Nanobody substitutions against the bacterial toxin RelE

Target, addiction module toxin RelE: MENYKPYFAPEFLKQTEKHQHLKKILAKKVRLLCENPYANCKSELLVGELKGLRSARVTKSFRIIFTICEECRNRKFQNLVGCSNTICKEMDLKTTIFLTFGTHDMAYSKKPSIK

Starting binder, a nanobody (VHH) numbered sequentially along the chain: QVQLQESGGGLVQAGDSLRLSCAASGRTPYTFNMGWFRQAPGKEREFVAASSFLTYYADSVKGRFTISRNNAKNTVYLQMNSLKPEDTAVYYCVAGPIYDGDGEPSRSNFDYWGQGTQVTVSS

Predicted structure:
Amino acid sequence: MENYKPYFAPEFLKQTEKHQHLKKILAKKVRLLCENPYANCKSELLVGELKGLRSARVTKSFRIIFTICEECRNRKFQNLVGCSNTICKEMDLKTTIFLTFGTHDMAYSKKPSIK
Amino acid sequence: QVQLQESGGGLVQAGDSLRLSCAASGRTPYTFNMGWFRQAPGKEREFVAASSFLTYYADSVKGRFTISRNNAKNTVYLQMNSLKPEDTAVYYCVAGPIYDGDGEPSRSNFDYWGQGTQVTVSS
Repeated sequence: MENYKPYFAPEFLKQTEKHQHLKKILAKKVRLLCENPYANCKSELLVGELKGLRSARVTKSFRIIFTICEECRNRKFQNLVGCSNTICKEMDLKTTIFLTFGTHDMAYSKKPSIK
Repeated sequence: QVQLQESGGGLVQAGDSLRLSCAASGRTPYTFNMGWFRQAPGKEREFVAASSFLTYYADSVKGRFTISRNNAKNTVYLQMNSLKPEDTAVYYCVAGPIYDGDGEPSRSNFDYWGQGTQVTVSS
């Protein structure tokens, strides 16, 4: 049973279309991150320029960059992900926001966006 | 609590096309796994298609039916081409949590069901 609702940023969807061979494992990881985005998939808080966001492991080489709406609002990281006040107000606090997906080096690039 | 409203059913001839729509409303802003089941008179409900992160089709409709989504409207569509008399049924919109299994989703994977829309295909 899901506890969190998924929101997929356009960049996340774009990356999943590029890596169609990973769609099956991605679907499983998305489900697990909606069940428990704090504990599942080796979820961990990022540091440095991405401080406030989380990463999760998909495979040995691939990562999901995401945030949790309740955590983002509590720590006021909305500007980091480009979320306007209107967009943030419309989201359920129990939303897992999937920002991007890629190899380790590409996933940690500094330009995640909800848009 | 989610409400599902189907539309687009009707009477058509074999070989024709028809597009069903289903809009989701309610307190849940995202319905992640949406799809369609159908039930012919006297038969069990059977899976037709579902779309979430993955897309699934029943073998009997592959190549003829296409499921698609408009997430901004919380709406799922079923484009039905090359319709056959065997496609005659009540079509139910369904919604539920993310599904990532290898085979077709079962009825138990969907918590919400629409009231259904009739599709009749004459020869």

The site lay on a target helix spanning K23 to R31, with nonpolar residues among its positive charges, and on a neighbouring strand carrying F8. The starting nanobody met the helix with CDR2 and CDR3, and the strand with CDR1. All structures were modelled, so every binding effect below is a prediction, not a measurement. Each mutant was compared with the parent sequence, meaning the best design up to that point. Residues belong to the binder unless marked as the target's.

The Y30R, F53P, D100P, D102R mutant's predicted engagement with the target faded. It could not be placed reliably. The substitutions spanned all three CDRs, removing the ring at 53 and the salt bridges from D100 to target R31 and D102 to target K24. Adding arginines near a positive surface may also have hurt.

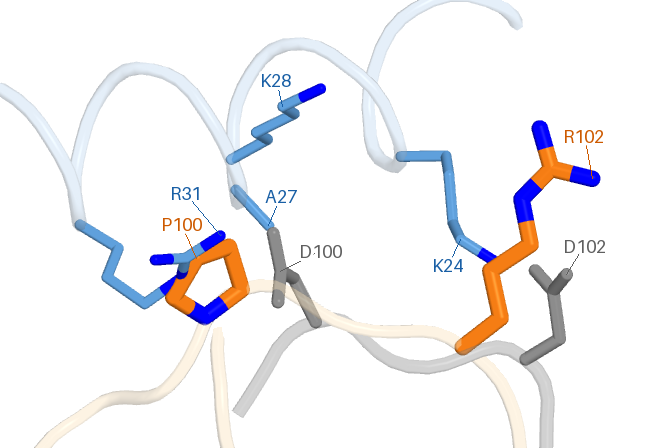
D100P and D102R on the parent's pose near target K24 and R31, with old side chains gray, new ones orange and target residues blue. Each close-up shows one of several predicted models, with close polar atoms joined by dashes; a bond that most other predictions lack is treated as absent in the text.

Predicted affinity for the F32A, F53L mutant went up, and it became the parent sequence. In CDR1, position 32 traded contact with target F8 for target P6. In CDR2, L53 kept target L26 and A27, left F12 and T16, and reached V30. Smaller nonpolar side chains may have seated better, though neither was tested alone.

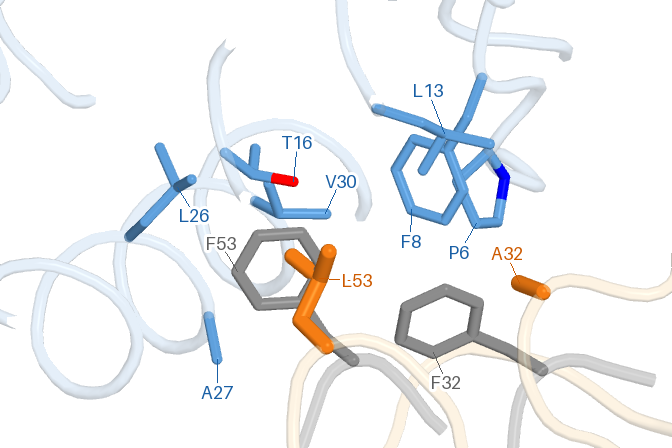
F53L and F32A among target P6, F8, L26, A27 and V30.

On a quick pass, L53S seemed to hurt predicted binding badly. No dependable pose emerged. Leucine had covered target L26, A27 and V30, a nonpolar patch that a short, polar serine probably could not fill.

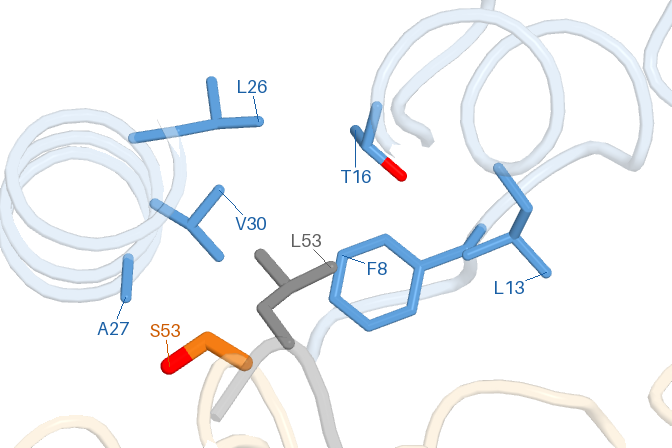
L53S on the parent's pose near target L26, A27 and V30.

Against the parent sequence, L53S with I98Q lost heavily on predicted binding. The pose was again uncertain. I98 in CDR3 had rested against target F8, V30 and R31, but serine at 53 had already caused a large loss alone, so glutamine's effect was unclear.

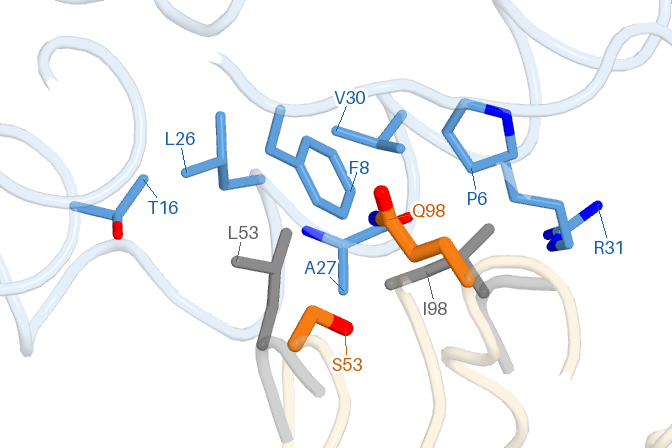
I98Q and L53S on the parent's pose near target F8, L26, V30 and R31.

With I98F, the nanobody was expected to bind better, and the substitution was kept. Phenylalanine retained target F8, V30 and R31 and added P6 and A27, suggesting that its broad ring bridged strand and helix more fully. Framework N71 gained a hydrogen bond to the target F8 backbone, while Y30, L53 and D100 gave up some packing.

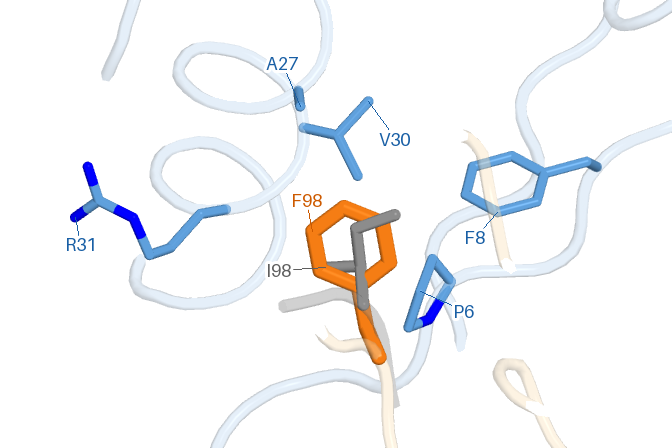
I98F among target P6, F8, A27, V30 and R31.

Binding was modelled for S52G with D100N, which weakened it greatly. The neutral amide at 100 only grazed target R31, where aspartate had formed a salt bridge, and this plausibly contributed. Position 52 in CDR2 lost a faint contact with target F8. The N71 hydrogen bond also disappeared, and new CDR1 contacts did not compensate.

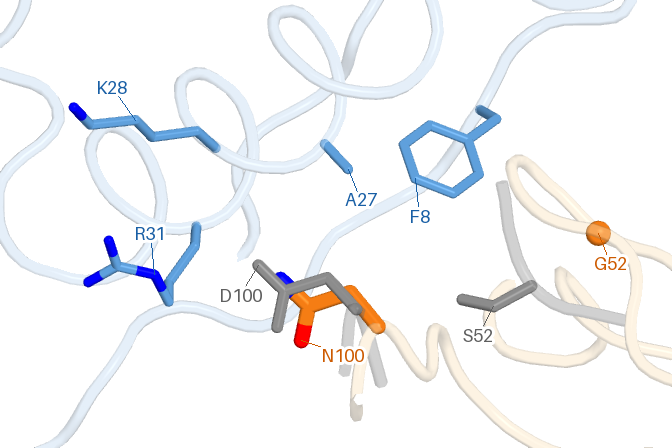
D100N and S52G near target F8, A27 and R31.

The Y30F, L54S mutant's predicted engagement fell sharply. Its placement was unresolved. Y30 in CDR1 had contacted target Y7 and hydrogen-bonded to the target F8 backbone, while L54 in CDR2 lay against target K23 and A27. Losing either the hydroxyl or the leucine's nonpolar surface could have been responsible.

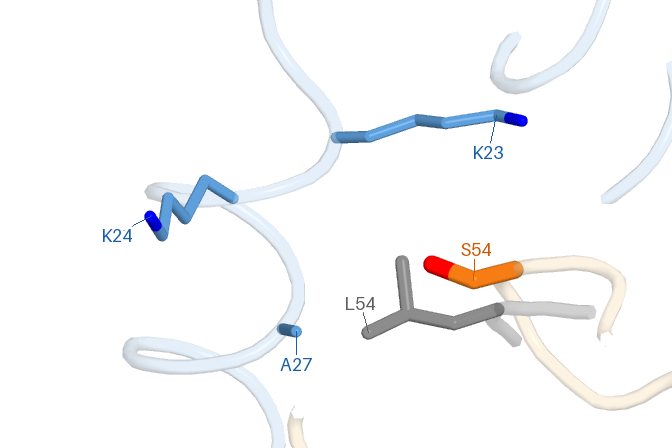
L54S beside target K23, K24 and A27.

Predicted affinity for the A32G, F98Y, D100N, D102G mutant went far down. The model settled on no pose. The substitutions removed the methyl touching target P6, added a hydroxyl to the ring at 98 and neutralized two CDR3 aspartates, so no single cause stood out.

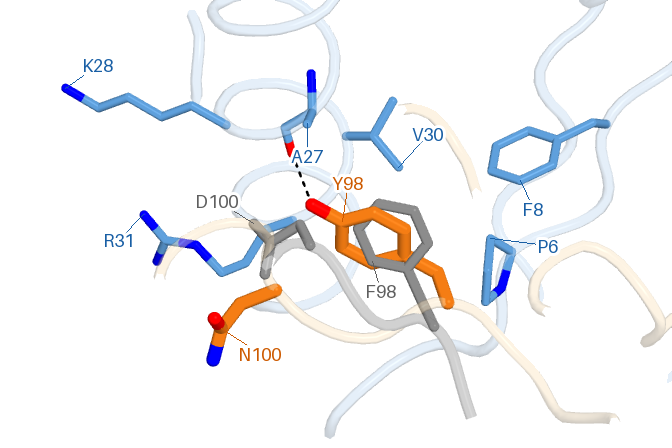
F98Y and D100N near target P6, F8, V30 and R31.

A first look at F98W suggested weaker binding in the model. Tryptophan touched the same target residues as phenylalanine, so those contacts did not explain the loss. CDR1 gained packing and N71 lost its hydrogen bond, hinting that the larger ring nudged the binder.

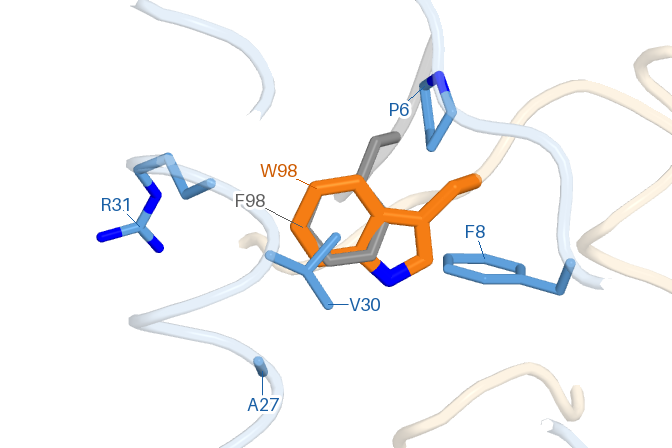
F98W among target P6, F8, A27, V30 and R31.

Against the parent sequence, P29I, N33F, D100S and G103D together won on predicted binding, and all were carried forward. The pose shifted. Where proline had made no lasting contact, I29 in CDR1 lay against target Y7, E90 and M91. R27 and Y30 gained hydrogen bonds to the backbone of target E90 and D92, respectively. S100 touched target A27 without the salt bridge, N71 lost its hydrogen bond, and F33 (CDR1) and D103 (CDR3) made no steady contact. The broader CDR1 grip may have outweighed the losses.

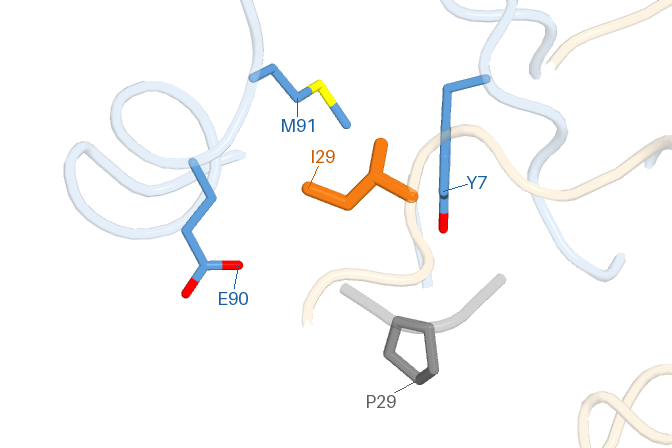
P29I near target Y7, E90 and M91, with the old binder laid onto the new pose.

With R27G, I29F, F98Y and S100Y, binding was expected to be much worse. Glycine gave up R27's hydrogen bond to target E90 and salt bridge with target D92, F29 missed target Y7, and Y30 lost a hydrogen bond to target T95. Y98 hydrogen-bonded to the target A27 backbone and Y100 reached target K28 and R31, apparently too little to offset a loosened CDR1.

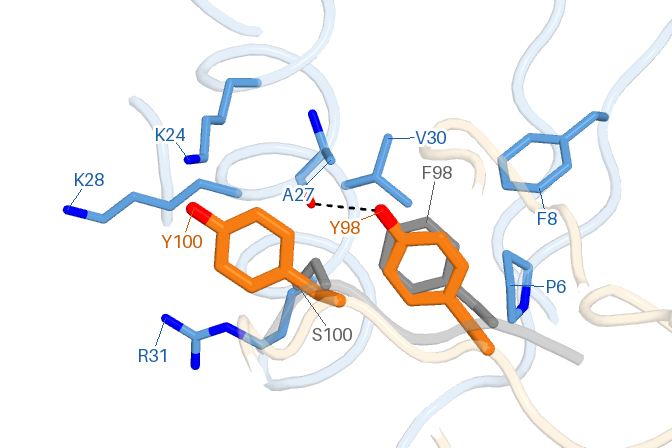
F98Y and S100Y near target F8, A27, K28 and R31.

Binding was modelled for S52G with S100D, which strengthened it, and this mutant became the parent sequence. Aspartate restored the salt bridge with target R31. Target K24 gained a salt bridge from D102 and packing from L54, though F98 left target F8. Position 52 made no steady contact before or after, so charge pairing was the likelier explanation.

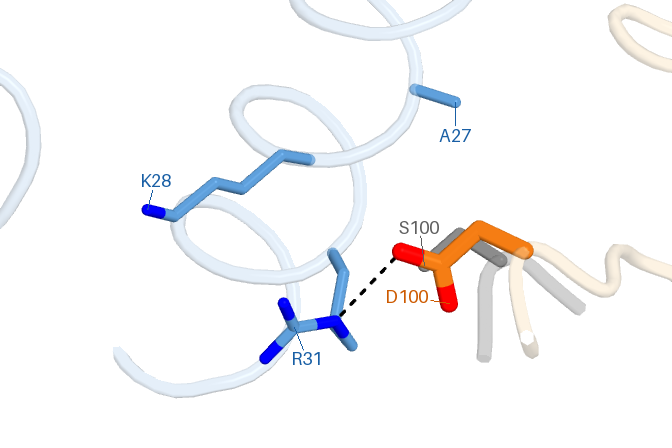
S100D beside target A27, K28 and R31.

The I29L, A32Y mutant's predicted engagement dropped steeply. Leucine kept target E90 but exchanged Y7 and M91 for I87. Tyrosine lost alanine's contact with target F8, and F98 moved from target P6 to F8. Altered branching at 29 or added bulk at 32 may have disturbed the fit of CDR1.

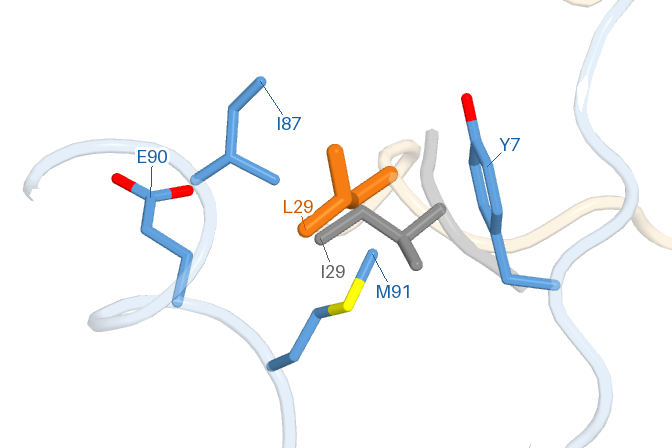
I29L among target Y7, I87, E90 and M91.

Predicted affinity for the L53K, F98W mutant went down greatly. No trustworthy pose was found. Lysine put a charge where leucine had met nonpolar target F8, L26 and A27, probably compounding the cost seen earlier for tryptophan at 98.

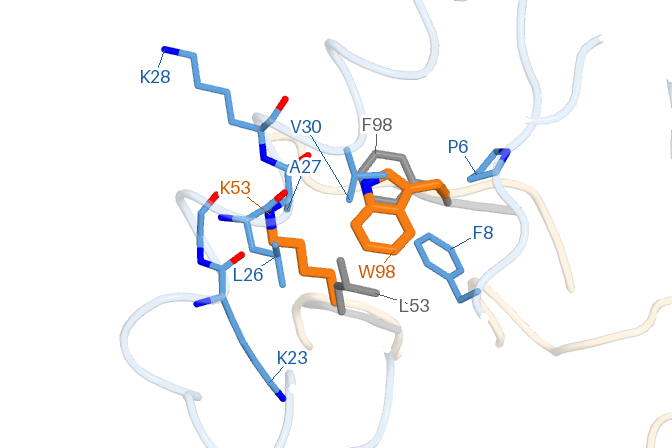
F98W and L53K on the parent's pose near target F8, L26, A27 and V30.

At first pass, R27K with Y30R appeared very harmful to modelled binding. Despite keeping the charge, K27 held neither of arginine's links to target E90 and D92. R30 gave up tyrosine's packing and its hydrogen bonds to target D92 and T95, and sat near target K5, where like charges presumably repelled.

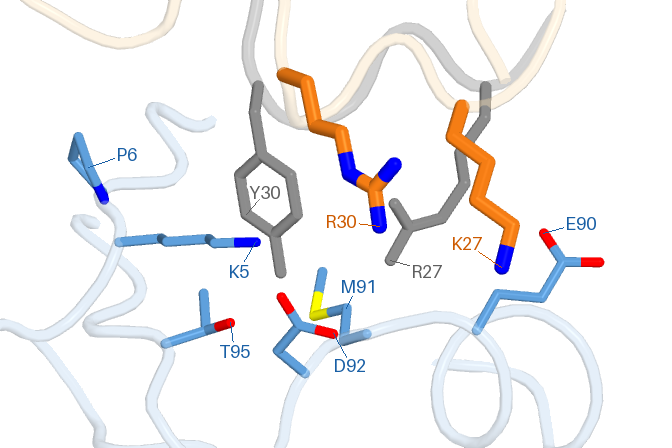
Y30R and R27K near target K5, E90, D92 and T95.

Against the parent sequence, P97E with F98Y lost by a wide margin on predicted binding. E97 in CDR3 traded proline's contact with target P6 for a salt bridge with target K5. Y98 hydrogen-bonded to the target A27 backbone but left target R31. The new polar bonds may not have repaid the lost packing and proline rigidity.

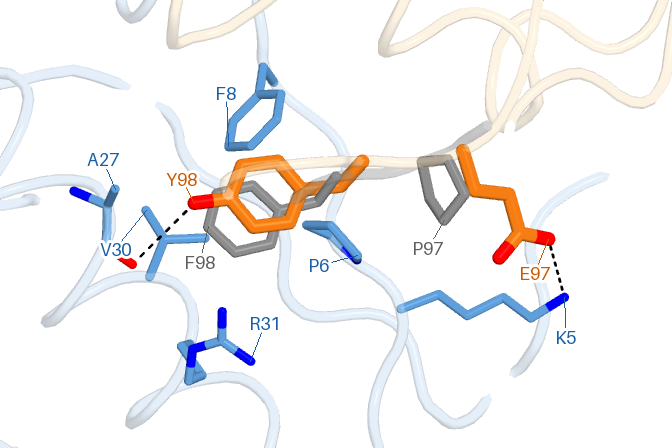
F98Y and P97E near target K5, P6, A27 and R31.

With Y30D, L53K, L54E and D100F, the nanobody was expected to bind far worse. Its position could not be established. Charges replaced the tyrosine and leucines that had lain against the target, and phenylalanine could not form a salt bridge with target R31. Any of these could have mattered.

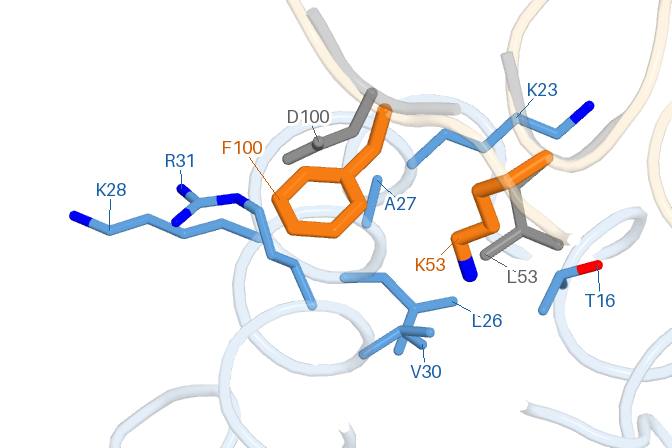
D100F and L53K on the parent's pose near target L26, A27 and R31.

Binding was modelled for D100K, which reduced it severely. Lysine still lay along target A27 and R31 and reached K28, but the salt bridge was gone, as was that between D102 and target K24. This lone substitution suggested that a positive charge was poorly suited to the basic helix.

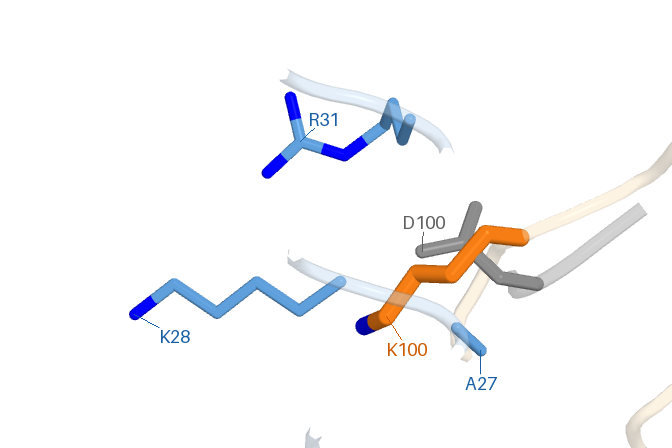
D100K beside target A27, K28 and R31.

The Y30N, L53V, F98H, D102W mutant's predicted engagement faded greatly. It had no convincing pose. Smaller side chains replaced three that had packed against the target, and tryptophan removed the charge paired with target K24. The individual effects could not be separated.

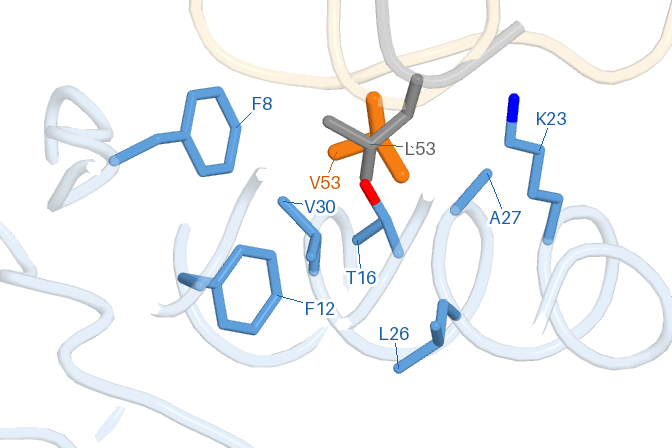
L53V near target F8, L26, A27 and V30.

The best design overall was the parent sequence obtained with S52G and S100D. It differed from the start by P29I, F32A, N33F, S52G, F53L, I98F and G103D, and had far better predicted binding and a confidently modelled interface.

Final binder: QVQLQESGGGLVQAGDSLRLSCAASGRTIYTAFMGWFRQAPGKEREFVAASGLLTYYADSVKGRFTISRNNAKNTVYLQMNSLKPEDTAVYYCVAGPFYDGDDEPSRSNFDYWGQGTQVTVSS

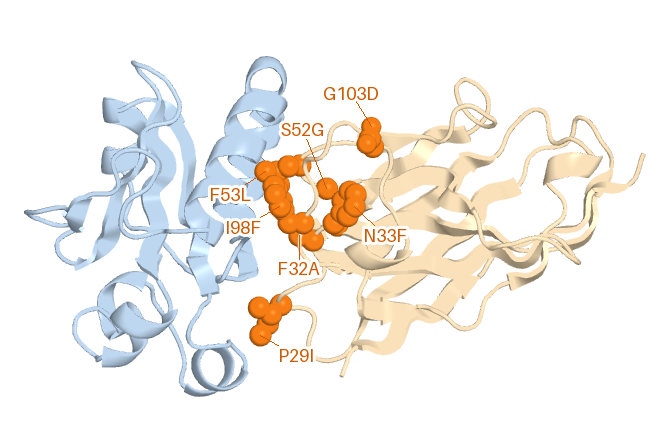
The final complex, with the target pale blue, the binder pale orange and side chains that differ from the start as orange spheres.

The predictions favored a nonpolar centre, with L53 against target F8, L26 and A27, L54 alongside on the helix, and P97 and F98 over target P6. Single substitutions supported leucine over serine at 53, and phenylalanine over isoleucine or tryptophan at 98. At the edge, the models preferred D100 and D102 facing target R31 and K24, although one improved design did without the R31 bridge.

In CDR1, the favored residues were arginine at 27 for target E90 and D92, isoleucine at 29 for target Y7 and M91, tyrosine at 30 for target D92 and T95, and a small alanine at 32 beside target F8. That evidence came from combined substitutions. The predictions argued against polar or charged residues in the nonpolar centre, positive charge near target K5 or R31, and trading close packing for an extra polar bond.